Nanobody design against a STAS/SEC14 domain-containing protein

The target is a STAS/SEC14 domain-containing protein, with the sequence: MNNENPRIEWSQISGKECLRFIFGERLTVKEAEVAISEWRKAFQSRIDKSIILIWDCNKMKGYDSDARVKWTEALKEMKSQIDSIWLISESQIIRMGASVMGFFTSLEIKAISSEAEIAV

The starting nanobody, numbered sequentially along its chain as the target is: QVQLQESGGGLVQAGGSLRLSCAASGRTSSLVVMGWFRQAPGKEREFVAAVILIIGKTYYADSVKGRFTISRDNAKNTVFLQMNSLKPEDTAVYYCAGIEEGDKGFDNQENYYWGKGTQVTVSS

Predicted starting complex, target first:
């Protein structure tokens, strides 16, 4: 469905624009494609701005492999407008996956256990 | 294909130590993470510890931090779990897991390579 997973919304931290992704339990490849389209449009609406990404994965238990592949490609496509990336999960496995993704994309993905750890 | 073989389980008194080994064979160069899960009778399999092989970063379940240490021997494609200060609640079958490079294996445990498991029993 076009508005359920992830829910994508704008916010601010210390005057900097944040695009917040609130994920459910499992990300399918179809859901990822829709979310990436929304993410691309959001970045295009702010073409000259650097944007903080916040990935709220607290409910996440997994995702389709093809969804992760597409997500990784979207990161590379939009890298020039990304200020920083924060992934929030109490799951060691989800945070470990973010570190692996960061290594293979040459992006720093800051995987944290609580939103209170965000420092911008 | 990757094959994983655990060893080192056994019976130990509370407060004691055991060291588990997991040897990987086959197409091991595709592995990016190796780790340990455990399953007690009547419970779901739960994460214990893991290491990202290329960078050496380690992860531990909160229940084992400070007591368990994961390490690896790169030359032998082997990971170890040093378990100190064992408690009766650590009693479980311990499974080695291997996760391949790319997204297919990492995100679903059904796509991990699994060993057959080794029993650890901690008596009070």

All structures and binding effects described here are computed, not measured.

The first variant, D103L+F106K, is predicted to bind far worse than the starting design. Both positions are in CDR3, where D103 touches target S65 with a backbone hydrogen bond and F106 rests against target M96, G97 and V100. The model cannot place the variant reliably. A charged lysine seems ill-suited to that nonpolar patch, though either replacement could be responsible.

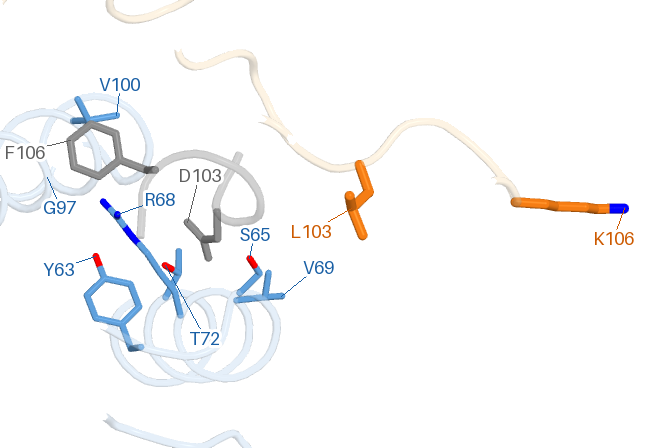
D103L+F106K overlaid on the earlier pose near target S65, G97 and V100, with old side chains gray, new ones orange and target residues blue. Throughout, dashed lines are the polar contacts of just the one model drawn; the text goes by what most predictions agree on, which may be fewer bonds.

With I55V+F106D, predicted binding is sharply reduced, and again no dependable pose emerges. Valine shortens the CDR2 side chain that meets target F103, while aspartate brings a negative charge to the nonpolar patch. Their effects cannot be separated.

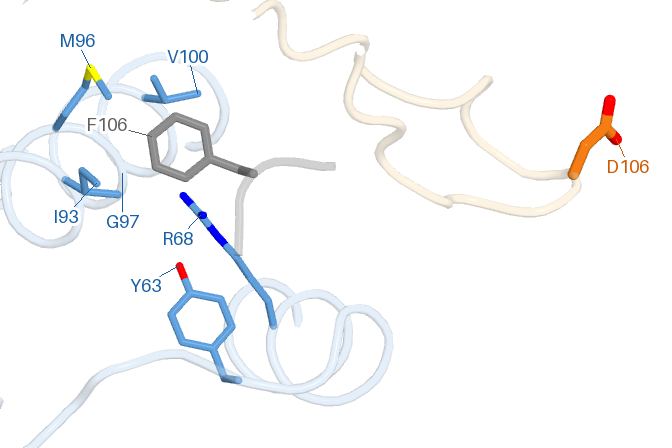
F106D overlaid on the earlier pose beside target M96, G97 and V100.

The CDR3 pair D103I+Q109N is expected to reduce affinity. Originally D103 contacts target S65 and Q109 only grazes target I93. The variant's placement is too uncertain to show what either new side chain does.

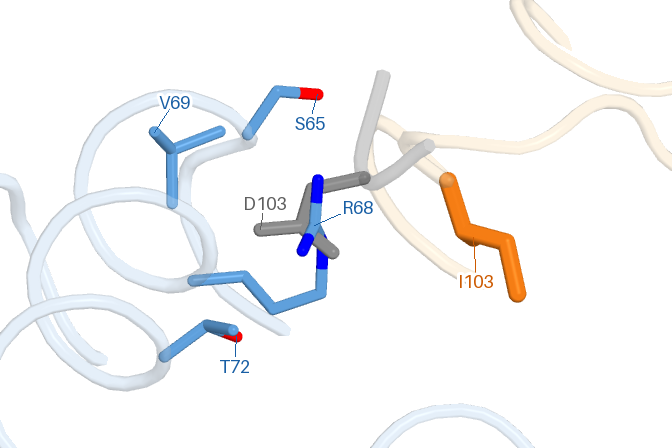
D103I with target S65, R68, V69 and T72.

F106S alone makes the nanobody much less likely to bind, by the model. Serine is too small and polar to cover target M96, G97 and V100 as the ring does, and no reliable pose is found. The starting design evidently depends on F106, probably for covering this patch.

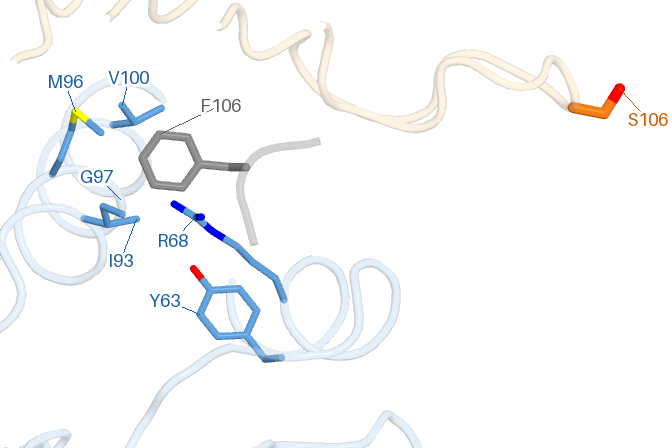
F106S overlaid on the earlier pose beside target M96, G97 and V100.

G102R, in CDR3, leaves predicted binding essentially unchanged. Neither glycine nor arginine holds a lasting contact with the target, although binder D107 now reaches target G62. The starting design remains the best design so far.

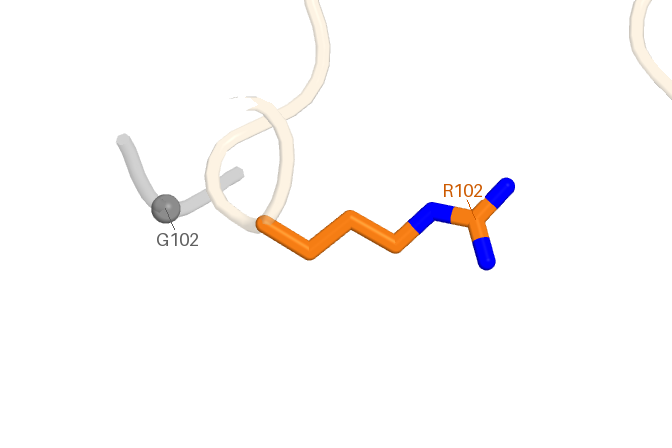
G102R with the old binder overlaid on the new pose and no target residue near enough to draw.

G102R+K104F is predicted to bind far better. Binder K104 offered only a backbone hydrogen bond to target S65. The new phenylalanine lies against target R68, M96, G97 and V100 and makes a backbone hydrogen bond to Y63. R102 takes up a backbone bond to S65 as D103 loses its own, and F106 leaves M96 and G97. The loop appears to rearrange so that a different ring fills the nonpolar patch. Since G102R alone does little, K104F is needed, but it is not tested without the arginine. Both are carried forward in the best design so far.

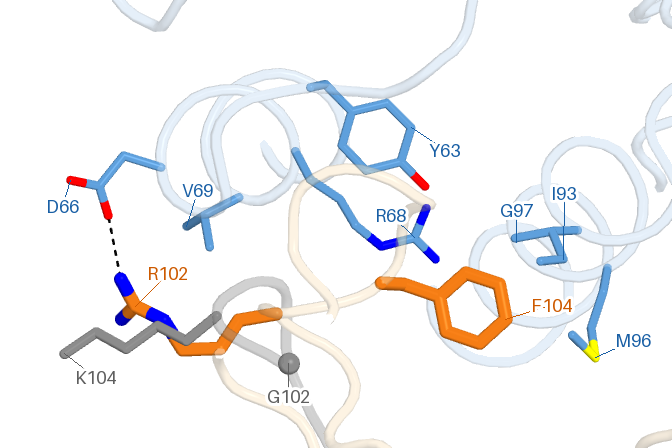
G102R+K104F with the old binder overlaid on the new pose, near target Y63, R68, M96 and G97.

Adding N108E in CDR3 is predicted to be harmful. The asparagine hydrogen bonds to the backbone of target Y63, whereas glutamate merely touches S65 and lacks an amide group to donate such a bond. Binder F104 also loses its contacts with target Y63 and R68, so the cost may include an unsettled loop.

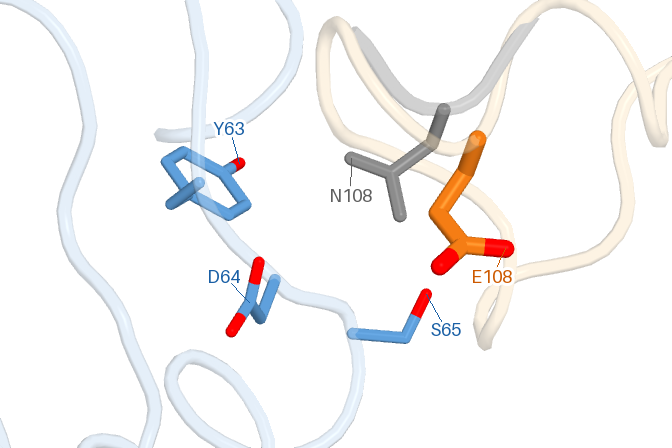
N108E with target Y63, D64 and S65.

Y59F, in CDR2, reduces predicted binding. The ring stays on target M96 and adds Q92 and R95, but without its hydroxyl it cannot hydrogen bond to S99. Binder K57 picks up S99, while framework residues F47 and Y60 lose target Q92. The hydroxyl probably helps hold this side of the interface in position.

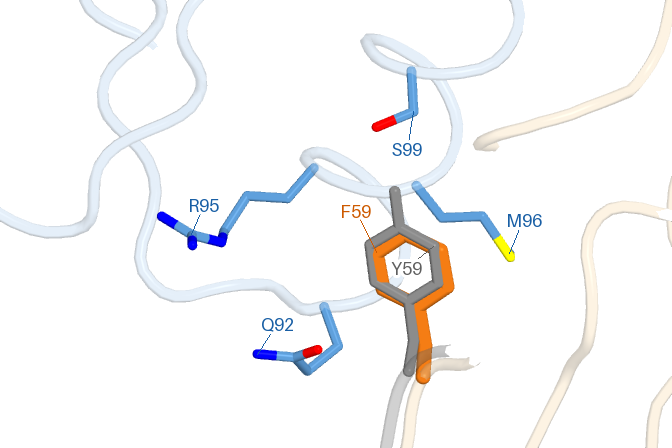
Y59F with target Q92, R95, M96 and S99.

D103Q is predicted to be harmless, with no real gain. The aspartate's hydrogen bond to target S65 disappears and glutamine finds no stable partner, suggesting that this bond matters little. Elsewhere, binder Y59 and F106 gain contacts, while D107 comes near the like-charged target D64. The replacement is not kept.

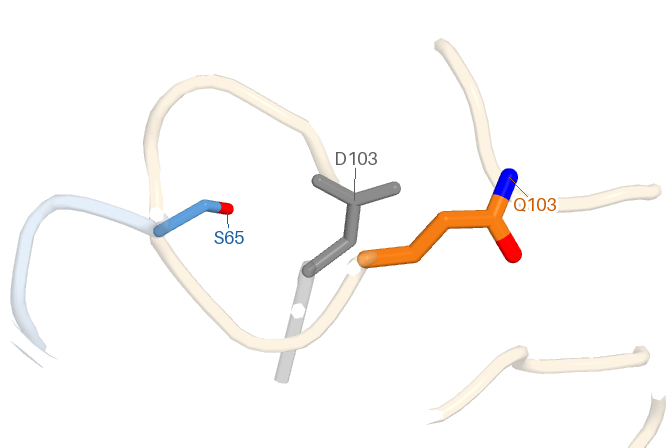
D103Q beside target S65.

For E101I+F104H, both in CDR3, the expected loss of affinity is large. Isoleucine gives up E101's salt bridge with target R68, though it keeps the backbone bond and lies against target R68, V100 and F104. Histidine leaves the nonpolar patch for a backbone bond to S65, displacing R102 there, and binder F106 returns to target G97 and V100. Either lost interaction could contribute.

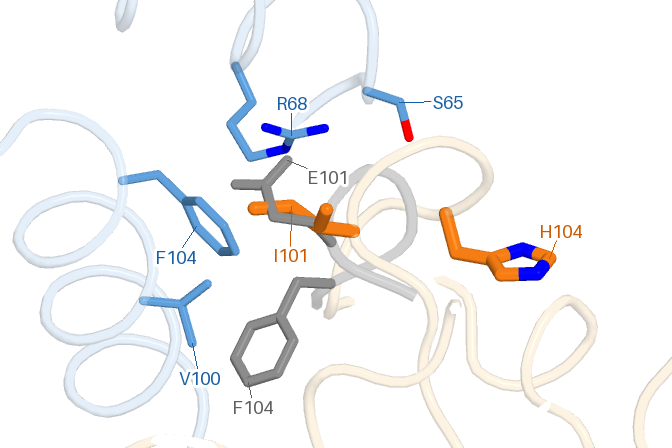
E101I+F104H with the old binder overlaid on the new pose, near target S65, R68, V100 and F104.

The R102W variant is less likely to bind, by the model. Tryptophan leans on target R68 in place of arginine's backbone hydrogen bond to S65, and binder F104 slips off target M96. The bulky ring may push the loop out of its favorable arrangement.

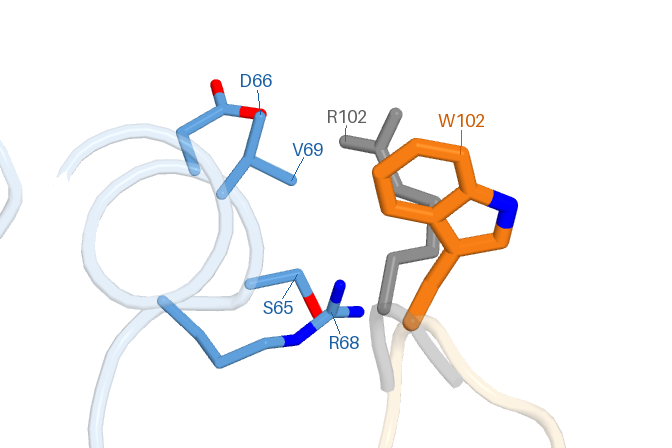
R102W with target S65, D66, R68 and V69.

Y59L+R102T is predicted to bind much worse. Leucine touches target Q92 and M96 but cannot reproduce tyrosine's hydrogen bond to S99. Threonine keeps the backbone bond to target S65 and nestles against it, yet binder E101 loses its salt bridge with R68. The missing hydroxyl echoes Y59F, but the blame cannot be divided.

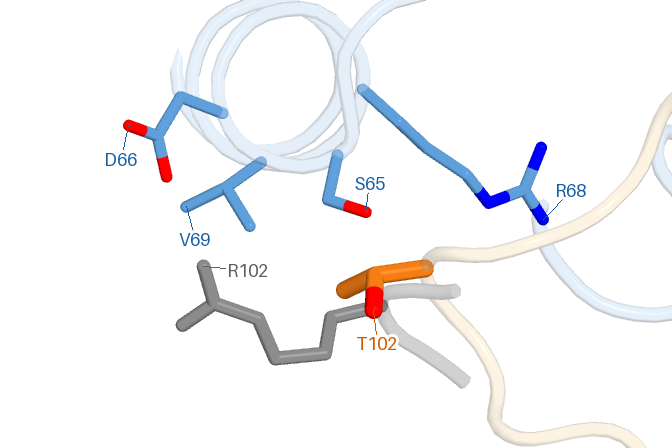
R102T with target S65, D66, R68 and V69.

E101Y is expected to reduce affinity. Tyrosine trades the salt bridge with target R68 for a hydrogen bond to T72 and added contact with V100 and M101. Across the interface, binder V33, F37 and F47 lose target M96, I93 and Q92, respectively. The new contacts apparently do not repay the lost charge pair and the loosened fit.

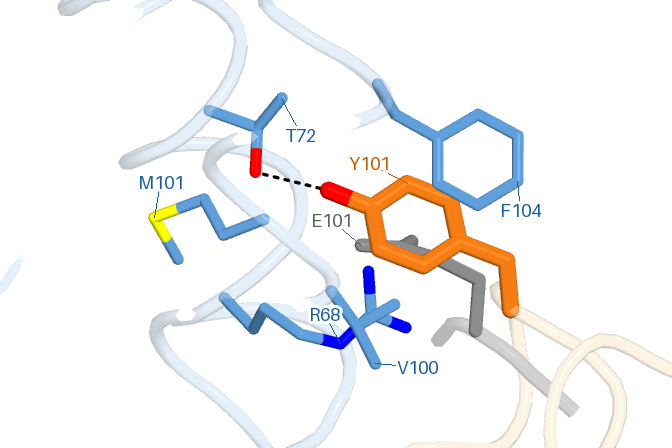
E101Y with target R68, T72, V100, M101 and F104.

Predicted binding is also reduced by E101Q. Glutamine is about the size of glutamate and retains both the backbone bond to target R68 and the contact with target F104, but forms no salt bridge. All replacements tried here remove the negative charge, and this closest match argues that the charge matters.

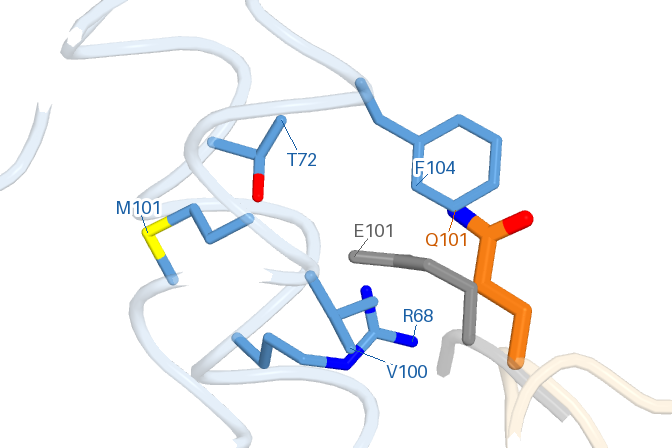
E101Q with target R68, T72, V100 and F104.

F106Q improves predicted binding and joins the best design so far. Since the loop rearranged, F106 has only brushed target K61 and I93. With glutamine, the binder's backbone hydrogen bonds to the backbone of K61. A polar residue, costly here in the starting design, is probably acceptable now because binder F104 covers the nonpolar patch.

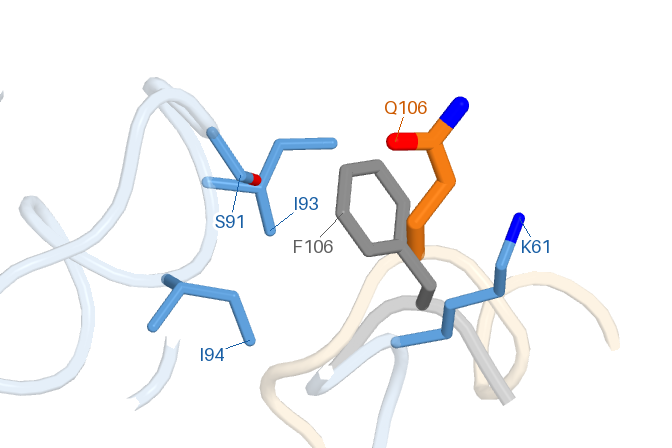
F106Q with target K61, S91, I93 and I94.

A50N, in CDR2, is predicted to be very harmful. Both residues touch target M96, but asparagine is larger and brings a polar amide against the methionine. Binder Q106 gains target Y63 but loses its bond to K61, F37 loses I93, and R102 loses a salt bridge it has with D66 in the best design so far. Such scattered losses suggest that crowding shifts the whole nanobody.

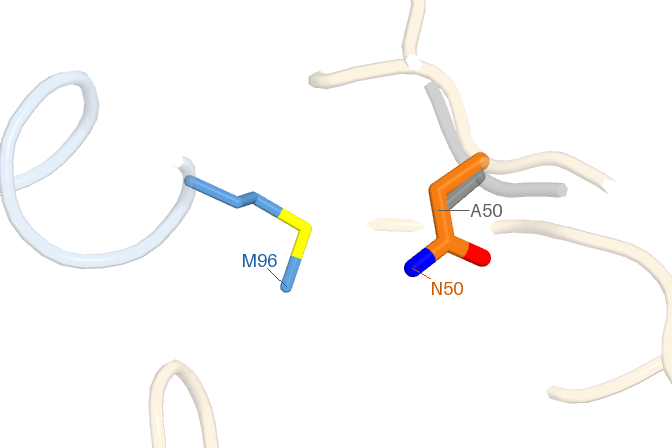
A50N beside target M96.

G105N, in CDR3, is expected to enhance affinity and is carried forward. Glycine only skims target K61 to Y63, I93 and I94. Asparagine settles against G62 and hydrogen bonds to the backbone of Y63, taking over that role from binder N108. Neighboring Q106 gains contact with target K61 and a hydrogen bond to S91, so the benefit may come from seating this whole stretch more closely.

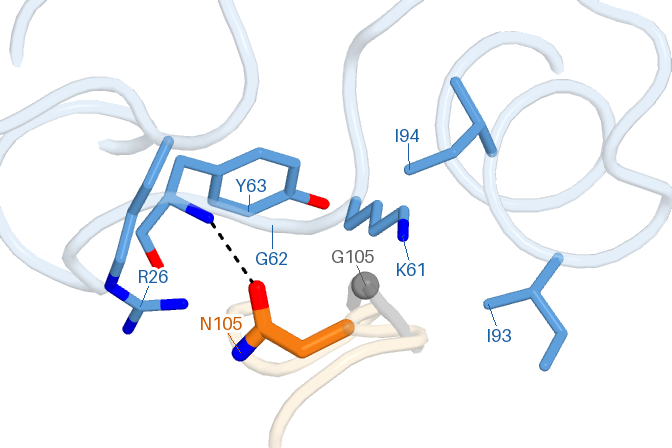
G105N with target K61, G62, Y63, I93 and I94.

With binder F104H alone, the nanobody is far less likely to bind, by the model. The phenylalanine covers target M96, G97 and V100 and makes a backbone bond to Y63, while the histidine variant cannot be placed reliably. As E101I+F104H suggested, a smaller, more polar ring seems a poor substitute.

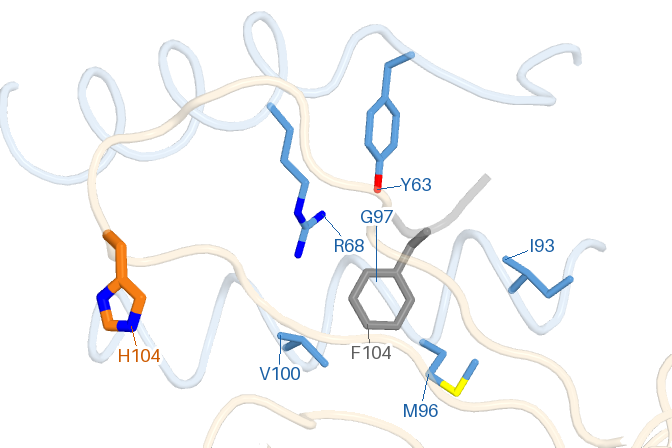
F104H overlaid on the earlier pose beside target Y63, M96, G97 and V100.

The best design overall carries G102R+K104F+G105N+F106Q. It has a confidently modelled interface and is predicted to bind far better than the start. Its sequence is: QVQLQESGGGLVQAGGSLRLSCAASGRTSSLVVMGWFRQAPGKEREFVAAVILIIGKTYYADSVKGRFTISRDNAKNTVFLQMNSLKPEDTAVYYCAGIEERDFNQDNQENYYWGKGTQVTVSS

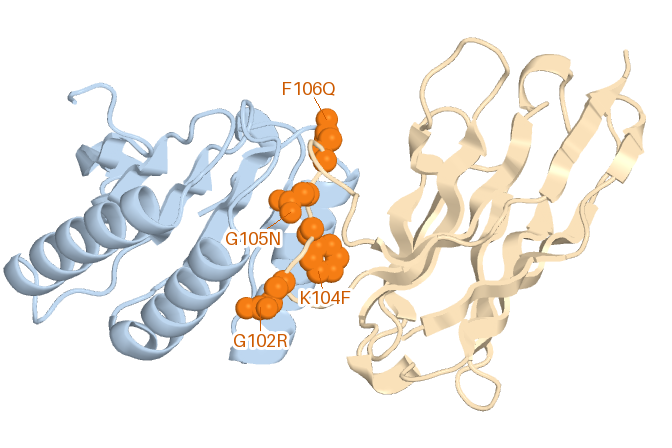
The final complex, with the target pale blue, the binder pale orange and the side chains that differ from the start as orange spheres.

Against this target, the predictions favor above all a nonpolar aromatic ring on the helical patch of M96, G97 and V100, best supplied by binder F104. Around target M96 they favor a small alanine at binder position 50 and a tyrosine at 59, whose hydroxyl reaches target S99. Binder V33, F37, F47, I52, I54 and I55 extend the nonpolar contact from target I93 and Q92 to F103, though none is tested alone.

At the rim, the predictions favor polar and charged side chains: glutamate at binder position 101 near target R68, arginine at 102 near S65 and D66, and N105 and Q106 along the K61 to Y63 loop. The charge on E101 appears useful, although its salt bridge is not seen in the final pose, and position 103 tolerates glutamine. The predictions argue against histidine at 104, a larger polar residue at 50, removing the hydroxyl at 59 or the charge at 101, tryptophan at 102 and glutamate at 108. They support giving up the ring at 106 only once another ring covers the nonpolar patch.